The binder covers a patch of helix, strand and loop on a bacterial ribosomal-protein-alanine N-acetyltransferase, a surface that mixes aromatic, aliphatic and charged side chains. Every structure and effect described here is a prediction, and none comes from a binding experiment.

Target sequence: MAFPGELLHNVEIRKMVMADVPVVTALDRAEDPDPWTENIFRHELQLPMSHTLLAFGKREQGDRIAGFITFWMAADEVQLHKIVVSWPVRRRGVARKLFQAMTDQALARNLSRATLEVRRTNEAAVKLYETFGYRVTAVRKGYYDETGEDALIMSAELRPAAKPF

Starting nanobody (VHH): QVQLQESGGGLVQPGGSLRLSCAASGSISSIYRMGWYRQAPGKQRELVAAIRRGGSSGYADSVKGRFTISRDNAKNTVYLQMNSLKPEDTAVYYCTAFGRGTSDEYWGQGTQVTVSS

In silico complex, binder last:
Amino acid sequence: MAFPGELLHNVEIRKMVMADVPVVTALDRAEDPDPWTENIFRHELQLPMSHTLLAFGKREQGDRIAGFITFWMAADEVQLHKIVVSWPVRRRGVARKLFQAMTDQALARNLSRATLEVRRTNEAAVKLYETFGYRVTAVRKGYYDETGEDALIMSAELRPAAKPF
Amino acid sequence: QVQLQESGGGLVQPGGSLRLSCAASGSISSIYRMGWYRQAPGKQRELVAAIRRGGSSGYADSVKGRFTISRDNAKNTVYLQMNSLKPEDTAVYYCTAFGRGTSDEYWGQGTQVTVSS
Repeated sequence: MAFPGELLHNVEIRKMVMADVPVVTALDRAEDPDPWTENIFRHELQLPMSHTLLAFGKREQGDRIAGFITFWMAADEVQLHKIVVSWPVRRRGVARKLFQAMTDQALARNLSRATLEVRRTNEAAVKLYETFGYRVTAVRKGYYDETGEDALIMSAELRPAAKPF
Repeated sequence: QVQLQESGGGLVQPGGSLRLSCAASGSISSIYRMGWYRQAPGKQRELVAAIRRGGSSGYADSVKGRFTISRDNAKNTVYLQMNSLKPEDTAVYYCTAFGRGTSDEYWGQGTQVTVSS
């Protein structure tokens, strides 16, 4: 039996660096219906409000990228822009770990709101976001030019307003 | 493939306002993000504001609360409303657009903003 448990037991999260651009771009192209180019990832790494975290599994044969998440932290909110998980490790909690890592960074900066855009048809992602307290707050019809698909705008409050004392 | 037409720069007193415009034409369906950068004499180019197709926006710390980026989808135009202008905002302002292709970075010609009494 190959190493299924070993591959997924030790998923670690770290910041993306420029050297990661080729592997992140390849994963995006393989898994996302609307992939970004290397140049787009290079530009995101240069934006001070943009953050990309990688998930990787520790293995005897070397670390393997399992997914990534790109988000902006600006004004009083975090805005999720992309989350991608490798097909072989889907349903192994990698997306949840990445999403939690983004949420933890937003909480550490005392951001009060979170927003995202998701294809209406991506029910698995919608269910994931609902477990983090997101709810649909708008629908953008025809948002995705390539398919004519609608986008759901989902939002959450990250910290309730402070109680008066 | 994408053409950017800027307008709205000029000379303004400290505390004043200007509105920059950037109209995009050509292969605009490929654009995922537009924005504004600026470059003051002797300084490196810096981000001012960016906006995605879906309307999510972000700002450099130096302009938060004073500048607002917005878009008009019907006109394929992005605006930068600049309020409470300071002499430190004096720069050439460049509209930018980022597409998905291998040569996917587009820049306008730049428009001068000068804040001086």

Residues are numbered sequentially along each chain, without an antibody scheme. Each round edits the template, the best binder design so far.

Q: Binder CDR2 residue Gly54 hydrogen-bonds through its backbone to target Arg140 and Tyr143, as binder Ser57 does to target Gln79. What does p.Gly54Thr + p.Ser57Thr do?

A: Predicted binding is improved, and both edits enter the template. Thr54 loses the Arg140 bond but hydrogen-bonds to target Glu117 and rests against Glu117 and Tyr143. Thr57 keeps the Gln79 bond. The added side chain at 54 is the likelier contributor, although neither edit is tested alone.

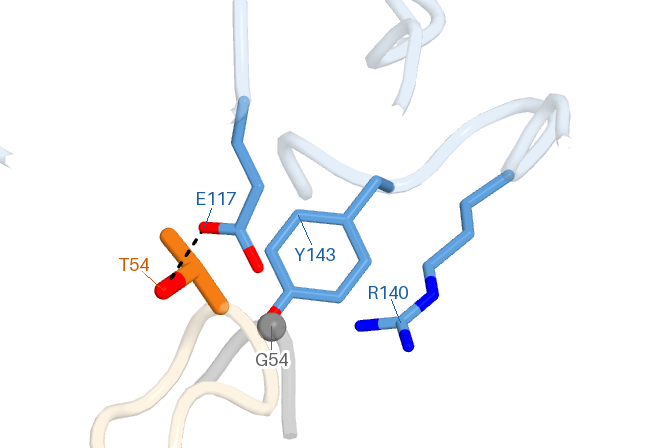
Edit p.Gly54Thr near target Glu117, Arg140 and Tyr143, with the old residue gray, the new orange and target residues blue. These views use one predicted model apiece and draw its polar contacts as dashes; the text counts only contacts that most of the models share.

Q: Binder Tyr32 in CDR1 lies against target Ile40, and binder Arg53 in CDR2 forms a salt bridge with target Asp145. How does p.Tyr32Ile + p.Arg53Trp fare?

A: It is strongly disfavored by the calculation. No reliable binding arrangement emerges, so contacts cannot show which edit is responsible.

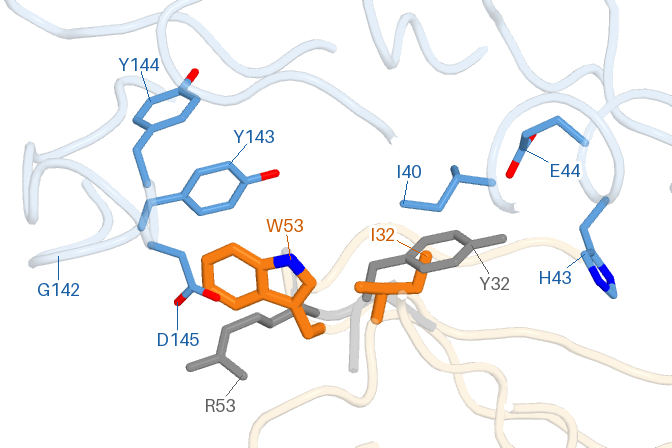
Edits p.Tyr32Ile + p.Arg53Trp with target Ile40, Glu44, Tyr143 and Asp145.

Q: In binder CDR3, Phe98 leans on target His43, while Ser103 has no lasting partner. What follows from p.Phe98Leu + p.Ser103Asp?

A: The modelled interaction gets stronger, making this the template. Leu98 reaches target Ile40 as well as His43, Asp103 grazes target Asn39, and binder Tyr32 gains contact with target Trp36 and a hydrogen bond to Glu44. Leucine may fit this helix better than a rigid ring, but the credit belongs to the pair.

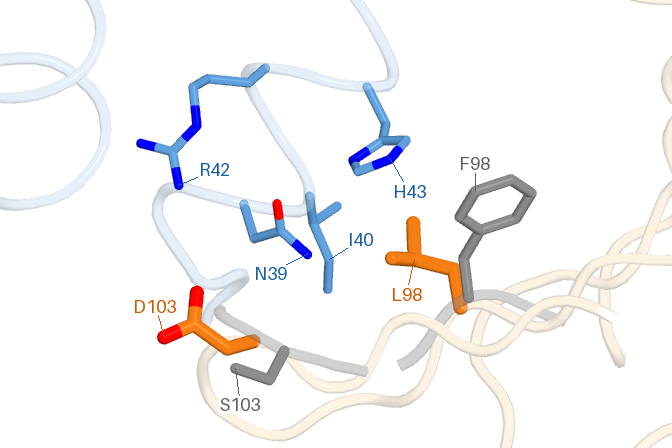
Edits p.Phe98Leu + p.Ser103Asp beside target Asn39, Ile40 and His43.

Q: Binder Tyr32 touches target Trp36 and Ile40 and hydrogen-bonds to Glu44. Binder Arg52 in CDR2 lies against target Trp72 and His81, hydrogen-bonding to the latter. What about p.Tyr32Leu + p.Arg52His?

A: Predicted binding is essentially unchanged, and the template stays. Both replacements keep the packing but lose the hydrogen bonds. New contacts from binder Ser56 to target Trp72 and Gln79 may compensate.

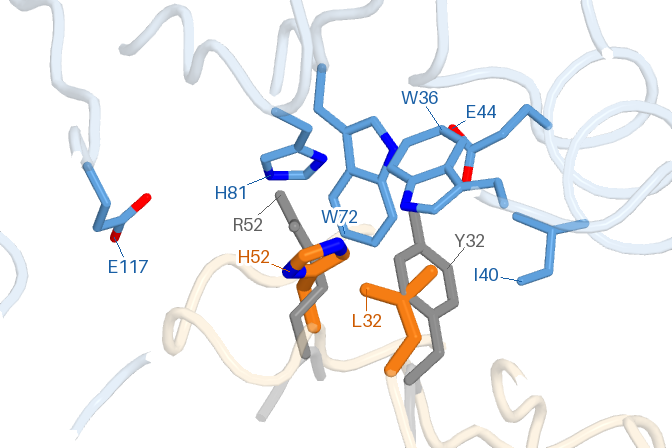
Edits p.Tyr32Leu + p.Arg52His with target Trp36, Ile40, Trp72 and His81.

Q: In binder CDR3, Arg100 pairs with target Asp34, and Asp104 brushes target Asn39. What is the effect of p.Arg100Lys + p.Asp104Tyr?

A: The pair is expected to reduce affinity sharply. Lys100 retains the salt bridge and Tyr104 still brushes Asn39, while binder Glu105 loses its hydrogen bond to target His43. These modest shifts do not explain so large a drop.

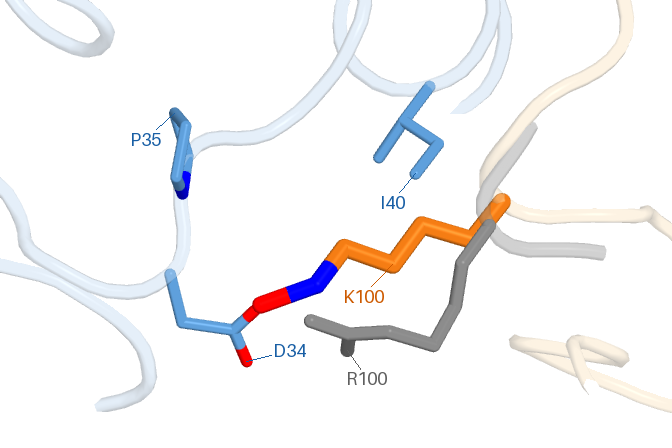
Edit p.Arg100Lys near target Asp34, Pro35 and Ile40.

Q: Binder Tyr32 engages target Trp36, Ile40 and Glu44, while binder Gly58 in CDR2 skims target Met49, Trp72 and Ala74. How does p.Tyr32Gln + p.Gly58Val compare with the template?

A: Predicted binding is greatly reduced, and the binder cannot be placed with confidence. Glutamine may suit the nonpolar patch poorly, or valine may need more room than glycine leaves.

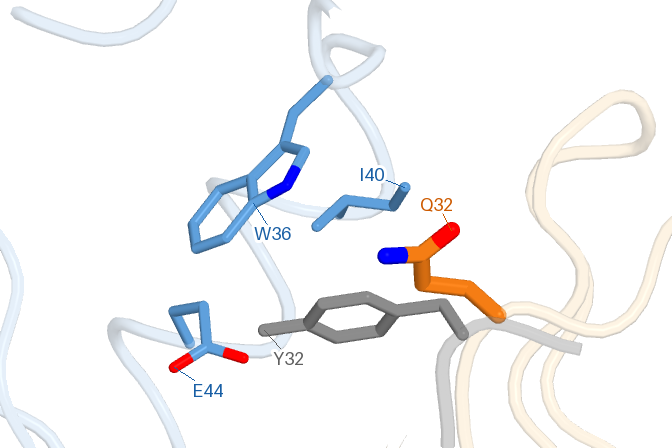
Edit p.Tyr32Gln with target Trp36, Ile40 and Glu44.

Q: Binder Arg33 in CDR1 forms a salt bridge with target Glu44 and rests on target Leu47 and Trp72. Binder Gly58 also sits near Trp72. What happens with p.Arg33Val + p.Gly58Gln?

A: The modelled interaction gets much weaker, with no dependable complex to inspect. Lost arginine contacts and crowding at 58 are both possible causes.

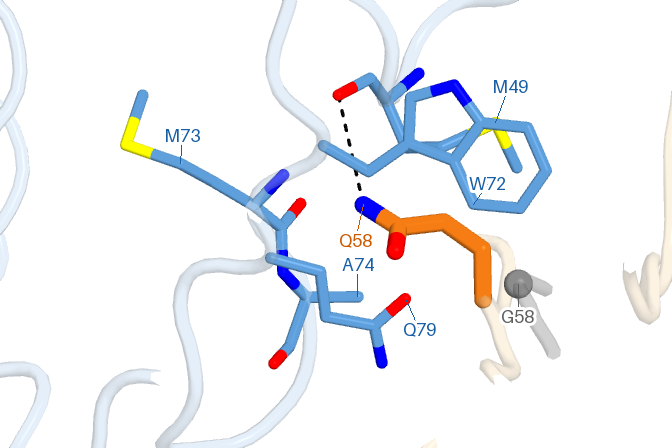
Edit p.Gly58Gln beside target Met49, Trp72 and Ala74.

Q: Binder Tyr32 meets target Trp36, Ile40 and Glu44, and binder Arg52 meets target Trp72 and His81. What does p.Tyr32Leu + p.Arg52Asn bring?

A: The calculation heavily disfavors it and settles on no trustworthy arrangement. Since Leu32 is tolerated alongside His52, suspicion falls on asparagine, which may be too small and polar to cover the target's rings.

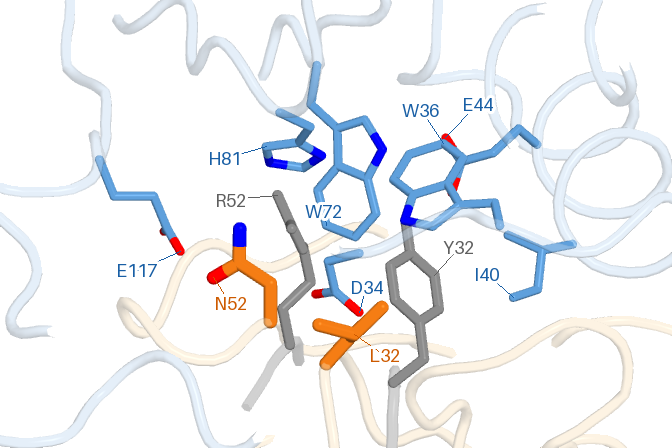
Edits p.Tyr32Leu + p.Arg52Asn with target Trp36, Ile40, Trp72 and His81.

Q: Binder Gly58 lightly touches target Met49, Trp72 and Ala74, and binder Gly99 in CDR3 grazes target Ile40. How does p.Gly58Ser + p.Gly99Glu turn out?

A: It is expected to reduce affinity greatly, and the binder's position becomes uncertain. Either glycine may provide clearance or a backbone shape that other residues cannot.

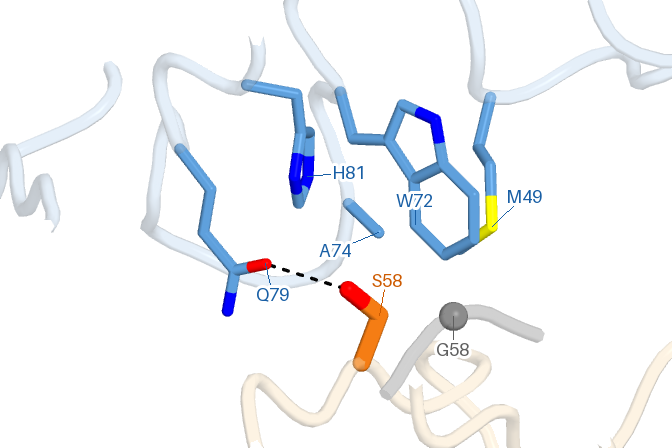
Edit p.Gly58Ser near target Met49, Trp72 and Ala74.

Q: Binder Gly101 in CDR3 just reaches target Thr37, while binder Gly58 borders target Met49, Trp72 and Ala74. What comes of p.Gly58Leu + p.Gly101Leu?

A: Predicted binding is steeply reduced. Without a credible complex, crowding by either leucine remains only a guess.

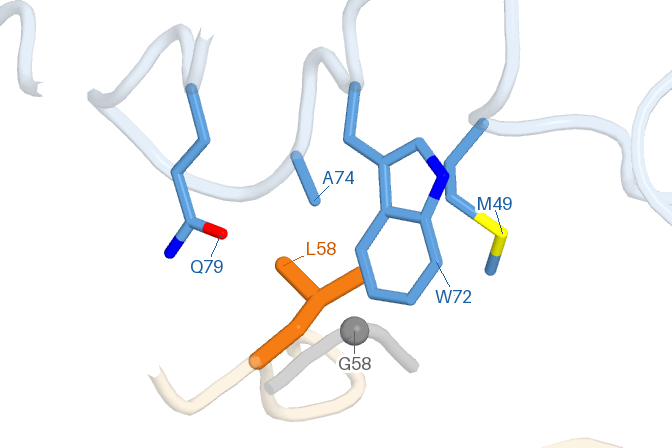
Edit p.Gly58Leu with target Met49, Trp72, Ala74 and Gln79.

Q: Binder Arg52 contacts target Trp72 and His81, and binder Gly58 skims the same tryptophan. What is the result of p.Arg52Phe + p.Gly58Lys?

A: This pair is strongly disfavored by the calculation, again without a reliable placement. Every design replacing Gly58 shares this fate, suggesting a need for glycine, though each carries another edit too.

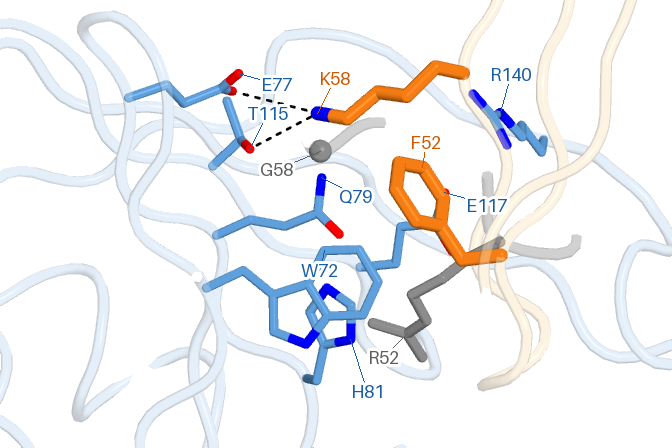
Edits p.Arg52Phe + p.Gly58Lys near target Trp72, Gln79 and His81.

Q: Binder Thr54 hydrogen-bonds to target Glu117 and lies against it and Tyr143. Binder Arg100 pairs with target Asp34. What does p.Thr54Pro + p.Arg100Leu do?

A: Predicted binding is about unchanged, so the template is retained. Pro54 keeps only the Tyr143 packing, and Leu100 merely grazes target Thr37 and Ile40. The lost hydrogen bond and salt bridge appear dispensable here.

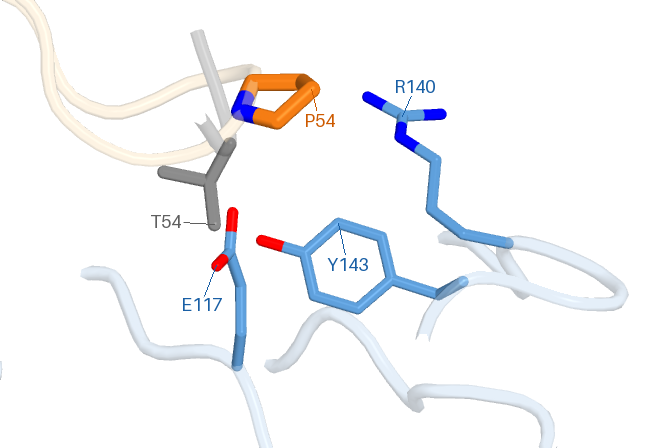
Edit p.Thr54Pro beside target Glu117, Arg140 and Tyr143.

Q: Binder Arg53 forms salt bridges with target Asp34 and Asp145, and binder Thr57 has a backbone hydrogen bond to target Gln79. How does p.Arg53Tyr + p.Thr57Arg fare?

A: It is expected to enhance affinity and becomes the template. Tyr53 lies against Asp34 and hydrogen-bonds to it. Arg57 keeps the backbone bond but brings its positive charge near target Arg140. The tyrosine's fit, or new hydrogen bonds from binder CDR3 to target Asn39 and His43, may outweigh that repulsion.

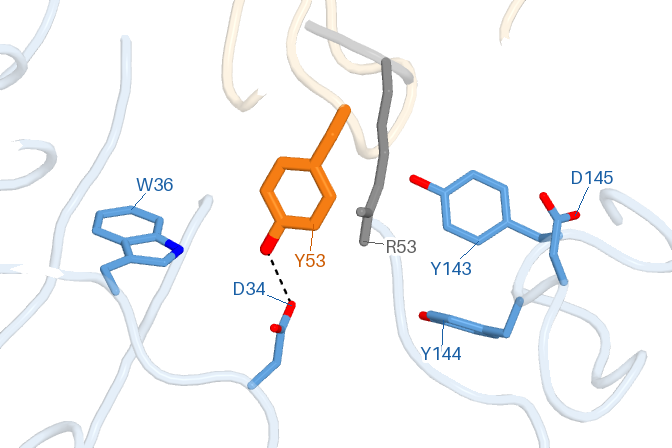
Edit p.Arg53Tyr with target Asp34, Trp36 and Asp145.

Q: Binder Arg33 pairs with target Glu44 and touches target Leu47 and Trp72. Binder Arg57 bonds to target Gln79, close to Arg140. What follows from p.Arg33Ile + p.Arg57Leu?

A: The calculation favors it, and both edits carry forward. Ile33 nestles against target His43 and Trp72, while Leu57 lightly touches target Trp72, Ala74 and Gln79. Nonpolar packing and relief of charge repulsion plausibly offset the lost salt bridge and hydrogen bonds, including that from binder Tyr53 to target Asp34.

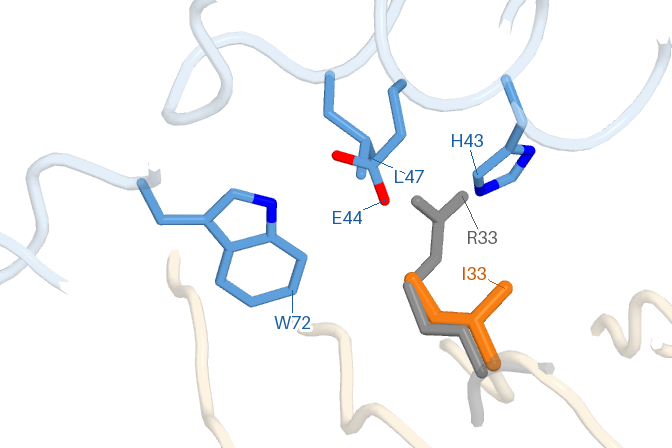
Edit p.Arg33Ile among target His43, Glu44, Leu47 and Trp72.

Q: Binder Tyr32 rests on target Trp36, Ile40 and Glu44, hydrogen-bonding to the last, while binder Gly101 has no stable contact. What about p.Tyr32Leu + p.Gly101Arg?

A: The modelled interaction gets weaker, and the template stands. Arg101 forms salt bridges with target Asp34, Asp145 and Glu146, but Leu32 retains only Ile40. Charge pairs often yield little when competing with water, so they may not repay the tyrosine's loss.

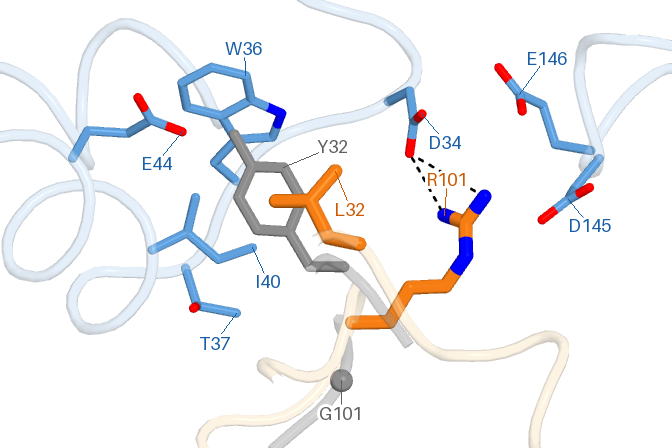
Edits p.Tyr32Leu + p.Gly101Arg with target Asp34, Ile40, Asp145 and Glu146.

Q: Binder Arg52 lies against target Trp72 and hydrogen-bonds to His81, and binder Gly99 brushes target Ile40. What happens with p.Arg52His + p.Gly99Leu?

A: Predicted binding is greatly reduced. His52 still contacts both rings, without the hydrogen bond, and Leu99 only brushes Ile40, so the contacts explain little. His52 is tolerated alongside Leu32 in an earlier template, which tentatively points to the loss of Gly99.

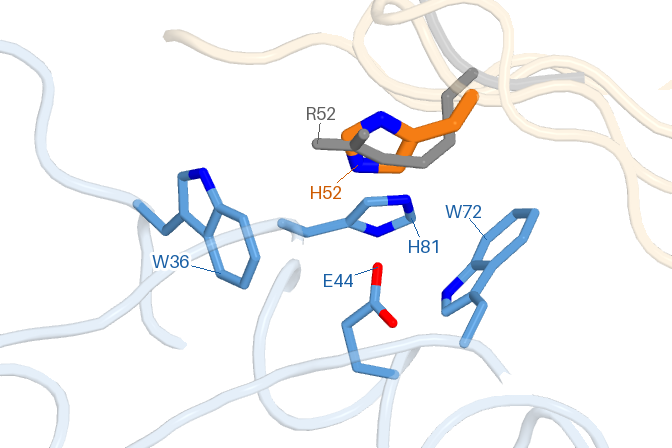
Edit p.Arg52His near target Trp72 and His81.

The best design comes from round 14 and carries p.Arg33Ile + p.Arg53Tyr + p.Gly54Thr + p.Ser57Leu + p.Phe98Leu + p.Ser103Asp. Its predicted binding is greatly improved over the start, and its interface is modelled with confidence.

Final sequence: QVQLQESGGGLVQPGGSLRLSCAASGSISSIYIMGWYRQAPGKQRELVAAIRYTGSLGYADSVKGRFTISRDNAKNTVYLQMNSLKPEDTAVYYCTALGRGTDDEYWGQGTQVTVSS

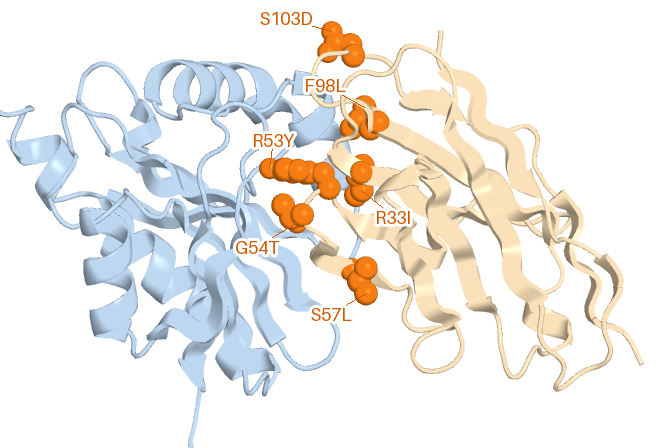
The whole final complex, with the target pale blue, the binder pale orange and side chains differing from the start as orange spheres.

Against this target, the predictions favor close packing supported by a few polar contacts. Binder Tyr32 covers target Trp36 and Ile40 while hydrogen-bonding to Glu44, and binder Arg52 spans target Trp72 and His81. Aliphatic side chains suit binder positions 33 and 98, around target His43, and framework Leu47 meets target Leu47, Pro48 and Met49. Threonine or possibly proline at 54 rests on target Tyr143, while tyrosine at 53 and an uncharged residue at 57 belong to favored pairs. Binder Arg100, Asp103 and Glu105 add polar contacts, though extra salt bridges alone do not guarantee better predicted binding.

Because edits come in pairs, the cautions are inferences. The predictions favor keeping binder Gly58 and probably Gly99, and avoiding asparagine at 52, replacements for Tyr32 that give up its packing, and the combination of Lys100 with Tyr104.